# Side-chain requirements for an antibody against a clostridial Hpt domain

A helical surface that mixes exposed nonpolar side chains with charged ones poses a chemical problem: a binder must cover the former without stranding the latter away from water. The site examined here, on an Hpt domain-containing protein from Clostridium, was of this kind, with leucine, methionine and phenylalanine lying among glutamate, lysine and arginine.

Target sequence: MQERFLLELKEIGVDIDGAISRLCNNIDLYKKLLNKFLEDKNFEMLIDSLENSDYKNIEIYAHTLKGLSGNLGFVELSKTCAEMVESIRKEELDSLSNIEEKIKSQYMELTTLIRMF

The binder was an antibody Fv, comprising heavy-chain (HC) and light-chain (LC) variable domains.

Starting design: VH: EVQLQESGPSLVKPSQTLSLTCSVTGDSKRILLWSWIRKFPGNKLEYMGYINFYGKTGYHPSLKSRISITRDTSKNQYYLQLNSVTTEDTATYYCASLLQGVWGAGTTVTVSS VL: DIVLTQSPATLSVTPGDSVSLSCRASQSIILGLHWYQQKSHESPRLLIKYASLSVSGIPSRFSGSGSGTDFTLSINSVETEDFGMYFCQQLYGEIFTFGGGTKLEIK

Predicted starting complex, target first:
């Protein structure tokens, strides 16, 4: 039986097929990388940087989270992180609070689900 | 929209087993986790445990020796079994889909001889 | 398990007052905290998810803040329908424990 938690991640919009294909169909490696994503500190550092209006670090941590998310097939989280990076680079700062709320919701939903597996 | 409803006895004798049913109706396809919670006299809430859509369970350590949470996915029902009850188990019992913030109405269970 | 400590235990206010309720976690839970309201003879009602995120149908006078171990629920200009119990719940650990509650009552 294919892993049921992967089917559930696919149901909420994770690009499982793309992520697994990039890993040469190694499902065990994908599960390892999911667990490492739970231990990753970039989200916490991003939130801290946003609280301090530290735009240099906001860009760094959002860009890193974009890449980590993209590699795991979290396409919506990766897209929202890219929007944040773009807003910083263009100095379009009025939209940051809306983007921040989206990142928090997307990240917390994904990690809460992954932790229950 | 999803609805949850608890059912079971309102009175149970000490040393017996409390058995409750959570019936789920409506659009439940995005619910991944079903929880049992109880509210004691004095307005304290206790998270008792969960069952997820795989059938994996997790239980509060203080209940681990006496609690069982099971399911029947064909009936869309979730069950709580609490063994060897005492008067300290008197509470209102809720089932909930906590990630969605949806709760049943609750069922009050009194444990008394 | 993760212990949540709510303070104060009781908060007496007049409608129109603005108030803050505290929840402290025994270890970091990042943003993994929900706030609930429970009125007499009702089921808990989700007010705030993941520390600060809005819930559909909840008045905007309710807001949440904090991360890590210290969390606050704020009610801007309390209305008469807001009196009741307030609970925090963590969704980070292996089980999702609740705080002891804060009673919001009319002065």
């Amino acid at each position: 039986m294919q892993e049921r938690f992967l089917l559930e991640l696919k149901e909420i919009g994770v690009d499982i097929d793309g992520a697994i294909s990039r890993l040469c169909n190694n499902i065990d490696l994908y599960k390892k990388l999911l667990n490492k994503f739970l231990e990753d500190k970039n989200f916490e550092m991003l939130i801290d940087s946003l609280e301090n209006s530290d735009y240099k670090n906001i860009e760094i941590y959002a860009h890193t989270l974009k890449g980590l998310s993209g590699n795991l097939g979290f396409v919506e989280l990766s897209k929202t992180c890219a929007e944040m990076v773009e807003s910083i680079r263009k100095e379009e700062l009025d939209s940051l609070s809306n983007i921040e709320e989206k990142i928090k919701s997307q990240y917390m939903e994904l990690t809460t689900l992954i932790r229950m597996f | 929209e999803v609805q949850l409803q608890e059912s079971g006895p309102s009175l149970v004798k000490p040393s017996q087993t409390l058995s409750l049913t959570c019936s789920v109706t409506g659009d439940s396809k995005r619910i991944l986790l079903w929880s049992w919670i109880r509210k004691f006299p004095g307005n304290k809430l206790e998270y008792m445990g969960y069952i997820n859509f795989y059938g994996k369970t997790g239980y509060h350590p203080s209940l681990k020796s006496r609690i069982s949470i099971t399911r029947d996915t064909s009936k869309n029902q979730y069950y709580l079994q609490l063994n060897s009850v005492t008067t300290e188990d008197t509470a209102t019992y809720y089932c909930a889909s906590l990630l969605q913030g949806v709760w049943g109405a609750g069922t009050t269970v009194t444990v008394s001889s | 398990d993760i212990v949540l400590t709510q303070s104060p235990a009781t908060l007496s206010v007049t409608p129109g007052d603005s108030v803050s309720l505290s929840c402290r976690a025994s270890q970091s839970i990042i943003l993994g905290l929900h706030w609930y309201q429970q009125k007499s003879h009702e089921s808990p009602r989700l007010l705030i998810k993941y520390a600060s995120l809005s819930v559909s149908g909840i008045p905007s006078r309710f807001s949440g803040s904090g991360s890590g171990t210290d969390f606050t629920l704020s009610i801007n200009s309390v209305e008469t329908e807001d009196f009741g119990m307030y609970f925090c719940q963590q969704l980070y650990g292996e089980i999702f424990t609740f705080g002891g509650g804060t009673k919001l009552e009319i002065k």

Residues were numbered sequentially along each chain, not by an antibody convention. All structures and binding outcomes were computational estimates, and none was measured. Each variant was made from, and compared with, the best design so far, termed the reference.

## 1. LC L53K

LC L53K was predicted to be severely damaging. In the starting design, this CDR-L2 leucine lay against target Glu101, Lys104 and Ser105. The variant could not be placed reliably, so its contacts were unknown. Leucine plausibly suited the hydrocarbon stems of these polar residues, where a charge would be costly to shield from water.

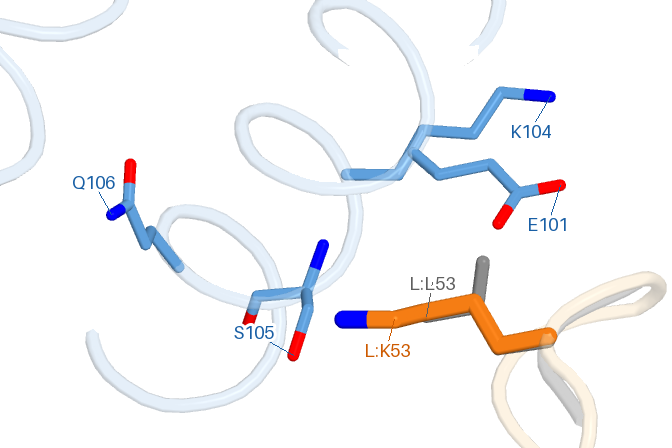
LC L53K laid onto the earlier pose, with the old side chain gray, the new one orange, and target Glu101, Lys104, Ser105 and Gln106 blue. Only one of the repeated predictions is pictured each time, with dashes for its possible hydrogen bonds; the description keeps to bonds found in a majority of the models.

## 2. LC Y50R

The LC Y50R variant was a far poorer predicted binder than the starting design. The CDR-L2 tyrosine had covered target Met108 and Glu109, whereas arginine yielded no dependable model of the complex. Although arginine can pair with glutamate, it probably could not replace an aromatic face resting on methionine.

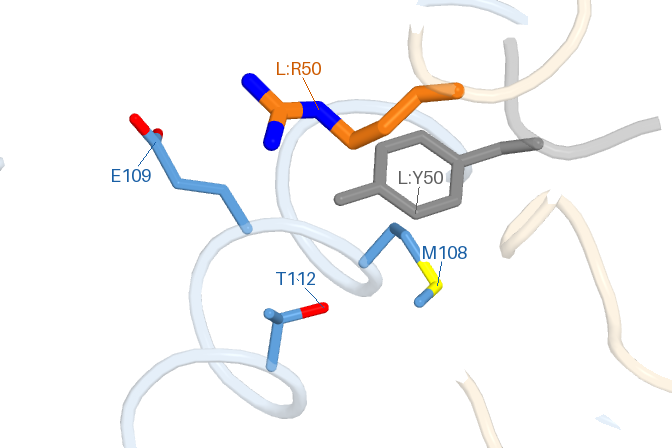
LC Y50R beside target Met108, Glu109 and Thr112.

## 3. LC E94K

LC E94K was predicted to be advantageous, and the variant became the reference. The CDR-L3 glutamate had made no consistent contact, and lysine only grazed target Arg115 and Met116. Elsewhere, HC Tyr50 gained a hydrogen bond to the backbone of target Met116, and HC Phe53 came against target Glu11. The benefit therefore seemed indirect, perhaps because removing a negative charge let the antibody settle more closely on a glutamate-rich surface.

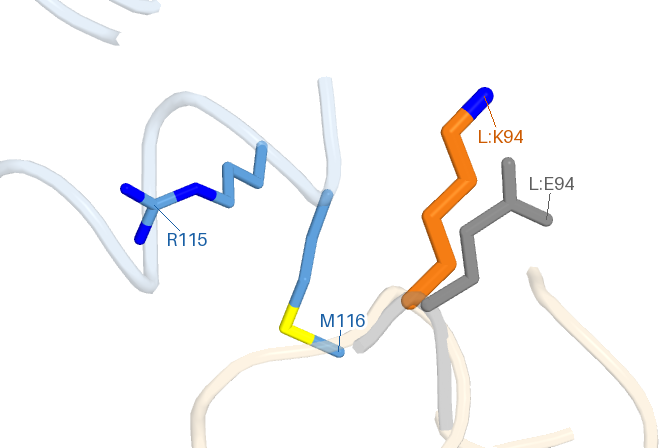
LC E94K near target Arg115 and Met116, with the old binder laid onto the new pose.

## 4. HC Y54L

HC Y54L left predicted binding essentially unchanged and was not retained. In the reference, this CDR-H2 tyrosine touched target Arg4, Leu7 and Glu8. Leucine kept Arg4 and Glu8, suggesting that neither the ring nor its contact with Leu7 was essential at this stage.

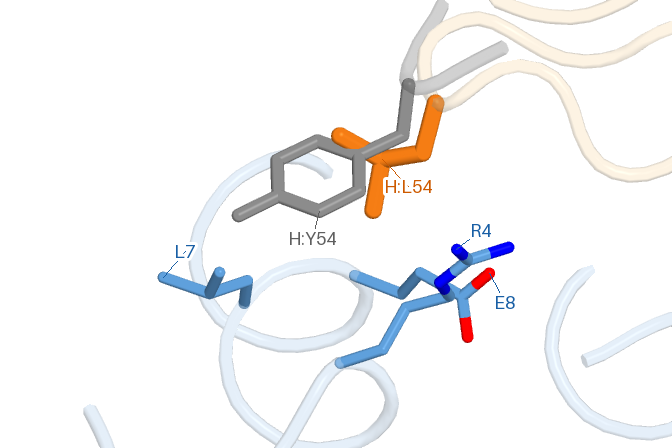
HC Y54L with target Arg4, Leu7 and Glu8.

## 5. LC L53E

With LC L53E, the antibody was predicted to bind far worse. Leucine had rested on target Glu101, Lys104 and Ser105, and no trustworthy arrangement emerged for glutamate. Since both charges had now fared badly, the position appeared to need an uncharged packing surface. Either charge might also have met a repelling neighbour, Glu101 or Lys104.

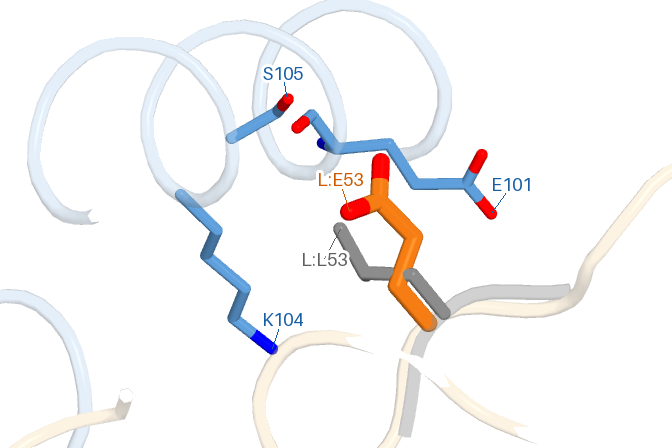
LC L53E laid onto the earlier pose, beside target Glu101, Lys104 and Ser105.

## 6. HC L33H

HC L33H was predicted to be damaging. Both side chains at this CDR-H1 position contacted target Met116, but the binder shifted. HC Arg30 gained a salt bridge to target Glu11, and HC Leu32 reached target Glu8 and Phe117. Meanwhile, HC Tyr50 lost its packing and hydrogen bond with Met116, and HC Phe53 left Glu8. The more polar histidine apparently unsettled the fit around the methionine, and the new contacts did not compensate.

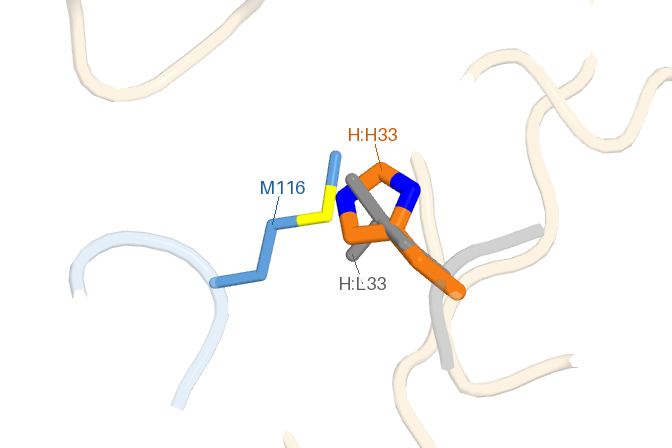
HC L33H at target Met116, with the old binder laid onto the new pose.

## 7. HC N52S

HC N52S produced a better predicted binder and was carried forward alongside LC E94K. The CDR-H2 asparagine had only skimmed target Glu8 and Phe117, whereas serine hydrogen-bonded to Glu8 and sat against Phe117. HC Tyr54 also bonded to Glu8 through its own backbone and reached target Glu11. The shorter side chain probably let the loop engage the carboxylate, outweighing the loss of the HC Phe53 contact with Glu8 and of the HC Lys56 hydrogen bond to the Phe117 backbone.

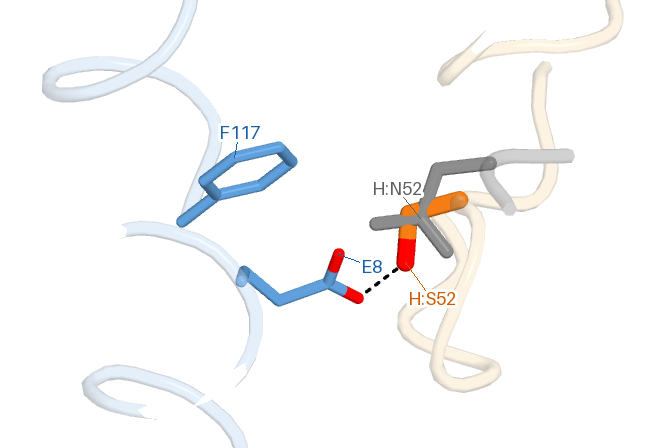
HC N52S with target Glu8 and Phe117.

## 8. LC L91I

LC L91I was predicted to be tolerated, without gain, so the reference stood. Either CDR-L3 residue hydrogen-bonded to target Thr112 through its own backbone, which may explain the indifference to branching. Contacts of HC Tyr54 with target Glu11 and HC Leu99 with target Leu113 lapsed at no evident cost.

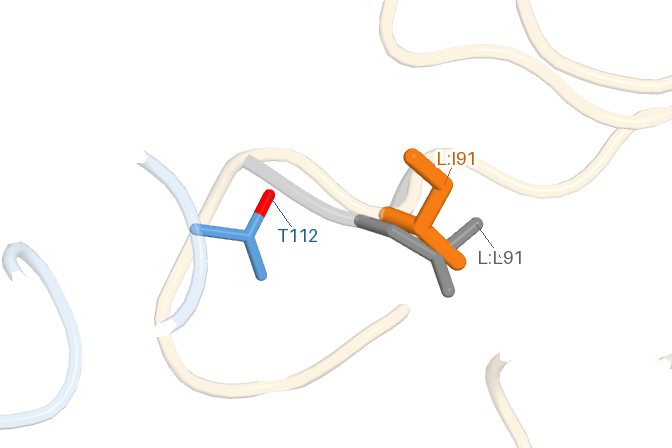
LC L91I next to target Thr112.

## 9. HC L32Y

The HC L32Y variant was predicted to bind better and became the reference. Leucine in CDR-H1 had contacted target Glu11 and Ile12. Tyrosine kept both and extended to target Leu113, while HC Lys56 recovered its hydrogen bond to the backbone of target Phe117. The larger ring seemed to bridge the target's N-terminal and C-terminal helices more fully.

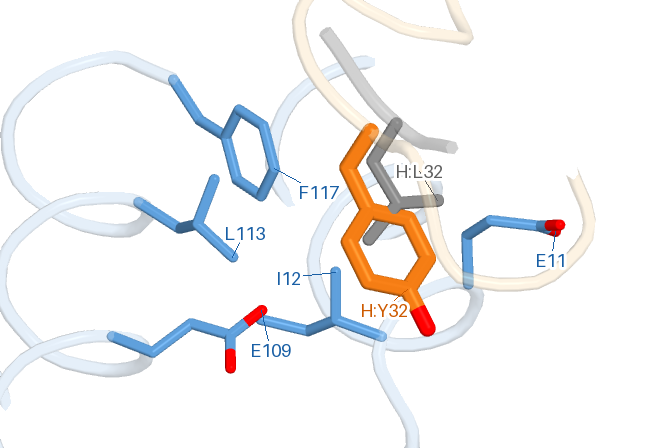
HC L32Y among target Glu11, Ile12, Glu109, Leu113 and Phe117.

## 10. HC L99M

Predicted binding hardly changed with HC L99M, and leucine was kept. This CDR-H3 residue had touched only target Leu113, while methionine also reached Glu109 and Thr112. The wider contact brought no advantage, possibly because ordering a flexible side chain offset it.

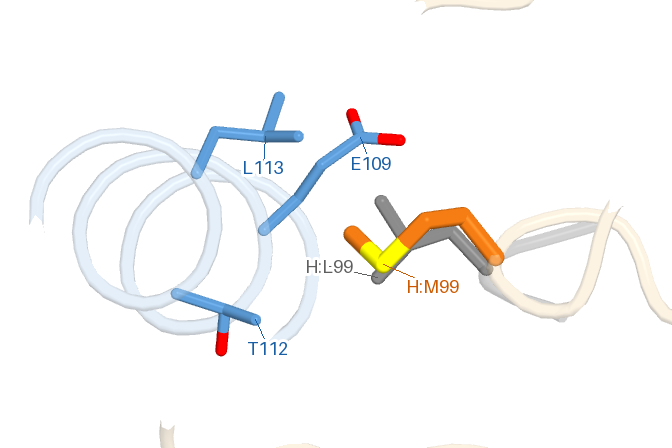
HC L99M with target Glu109, Thr112 and Leu113.

## 11. LC S52Q

LC S52Q was predicted to be neutral and was not adopted. The CDR-L2 serine had scarcely reached target Lys104, whereas glutamine formed a hydrogen bond with it. Such a bond may have added little because water can satisfy both partners.

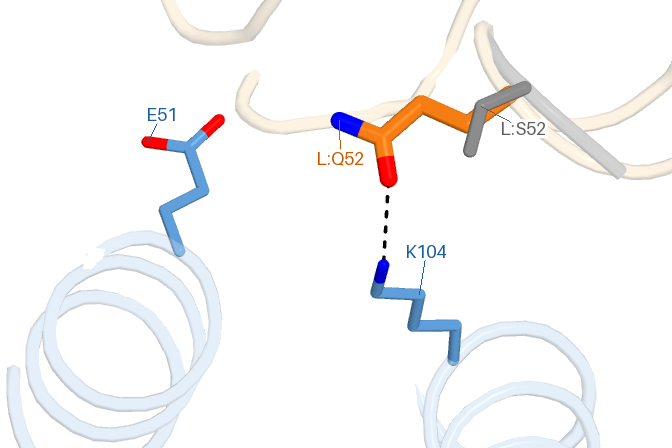
LC S52Q near target Glu51 and Lys104.

## 12. LC K94R

The LC K94R variant roughly matched the reference in predicted binding, so lysine stayed. Both side chains merely brushed target Arg115 and Met116. Their equivalence fitted the idea that charge mattered more here than a specific contact.

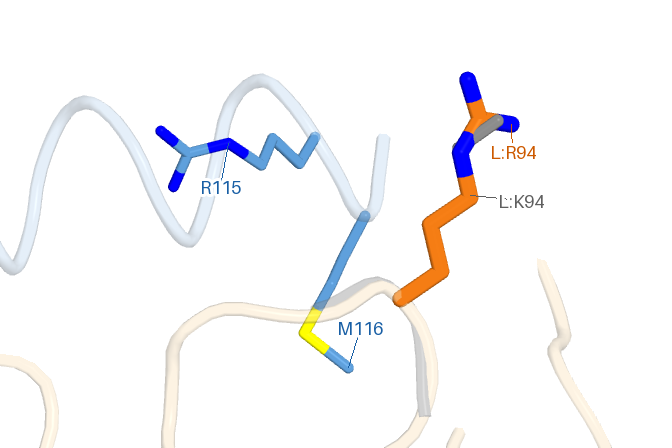
LC K94R beside target Arg115 and Met116.

## 13. HC F53N

HC F53N was predicted to be tolerated but did not displace the reference. Asparagine preserved the phenylalanine's contact with target Glu11 and added a hydrogen bond to it. HC Leu33 reached target Phe117 and the HC Tyr54 backbone bonded to target Arg4, while LC Leu31 lost target Ile47. These changes apparently balanced out.

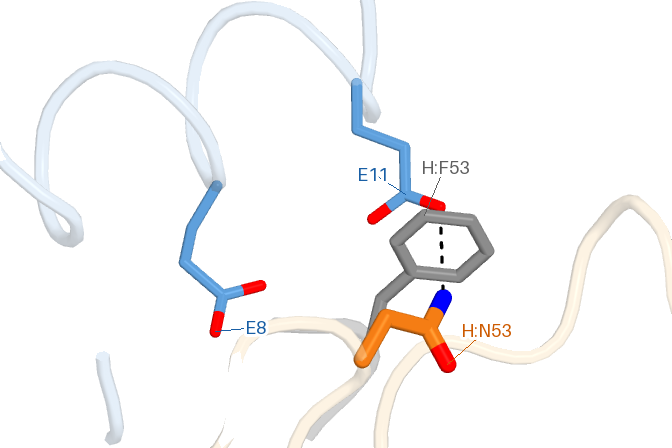
HC F53N with target Glu8 and Glu11.

## 14. HC Y32I

HC Y32I gave a poorer predicted binder. Isoleucine retained target Ile12 and Leu113 but lost Glu11. The HC Lys56 hydrogen bond to the target Phe117 backbone also disappeared, as did the contact of LC Leu31 with target Ile47. Like leucine before it, isoleucine seemed too small to span the whole patch.

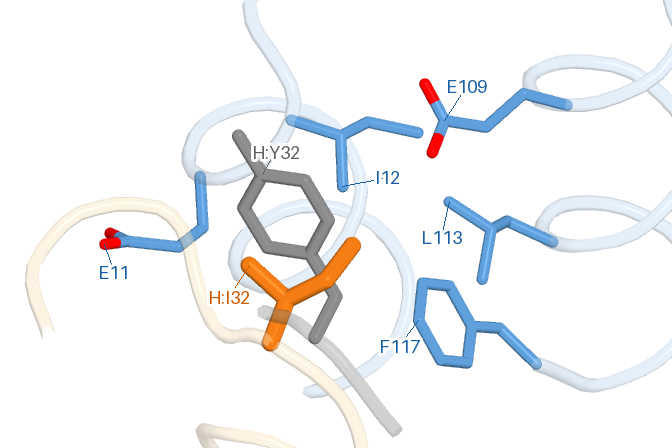
HC Y32I among target Glu11, Ile12, Glu109, Leu113 and Phe117.

## 15. HC Y32F

HC Y32F made no appreciable difference to predicted binding, and tyrosine remained. Phenylalanine covered the same target residues, Glu11, Ile12 and Leu113. This implied that the ring supplied the benefit and the hydroxyl was dispensable.

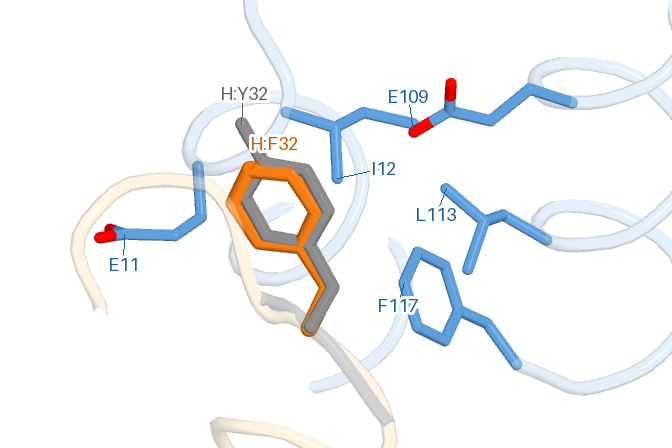
HC Y32F among target Glu11, Ile12, Glu109, Leu113 and Phe117.

## The resulting design and the preferences of the site

The best design combined HC L32Y + HC N52S + LC E94K. Its interface was modelled with confidence, and it was predicted to bind far better than the starting design.

Final design: VH: EVQLQESGPSLVKPSQTLSLTCSVTGDSKRIYLWSWIRKFPGNKLEYMGYISFYGKTGYHPSLKSRISITRDTSKNQYYLQLNSVTTEDTATYYCASLLQGVWGAGTTVTVSS VL: DIVLTQSPATLSVTPGDSVSLSCRASQSIILGLHWYQQKSHESPRLLIKYASLSVSGIPSRFSGSGSGTDFTLSINSVETEDFGMYFCQQLYGKIFTFGGGTKLEIK

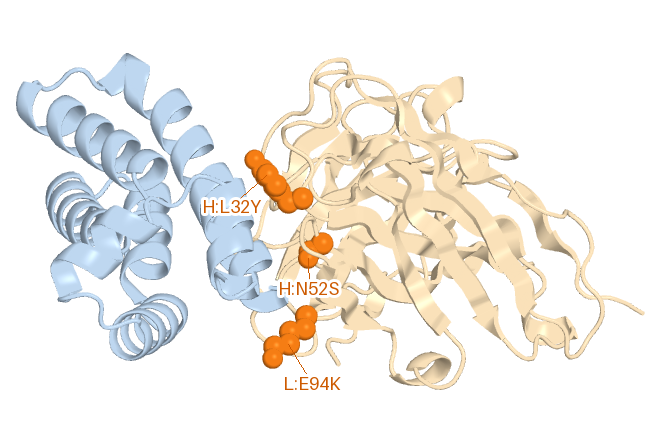
The whole final complex, with the target pale blue, the binder pale orange and the side chains changed by HC L32Y + HC N52S + LC E94K as orange spheres.

The predictions favored broad nonpolar coverage secured by hydrogen bonds. In the final model, LC Ile30 and Leu31 covered target Phe43 and Met108, while HC Leu33, HC Tyr50 and LC Phe96 gathered around target Met116. HC Tyr50 and Lys56 bonded to the target's C-terminal backbone, and the LC Leu91 backbone to target Thr112.

Among the residues tried, the predictions preferred an aromatic ring at HC 32, spanning target Glu11, Ile12 and Leu113; a small hydrogen-bond donor at HC 52, facing target Glu8; and a basic residue over glutamate at LC 94. They disfavored either charge in place of LC Leu53, arginine in place of LC Tyr50, and histidine in place of HC Leu33. HC 53, 54 and 99 and LC 52 and 91 each accepted the alternative tested, but added contacts at such positions did not by themselves improve predicted binding.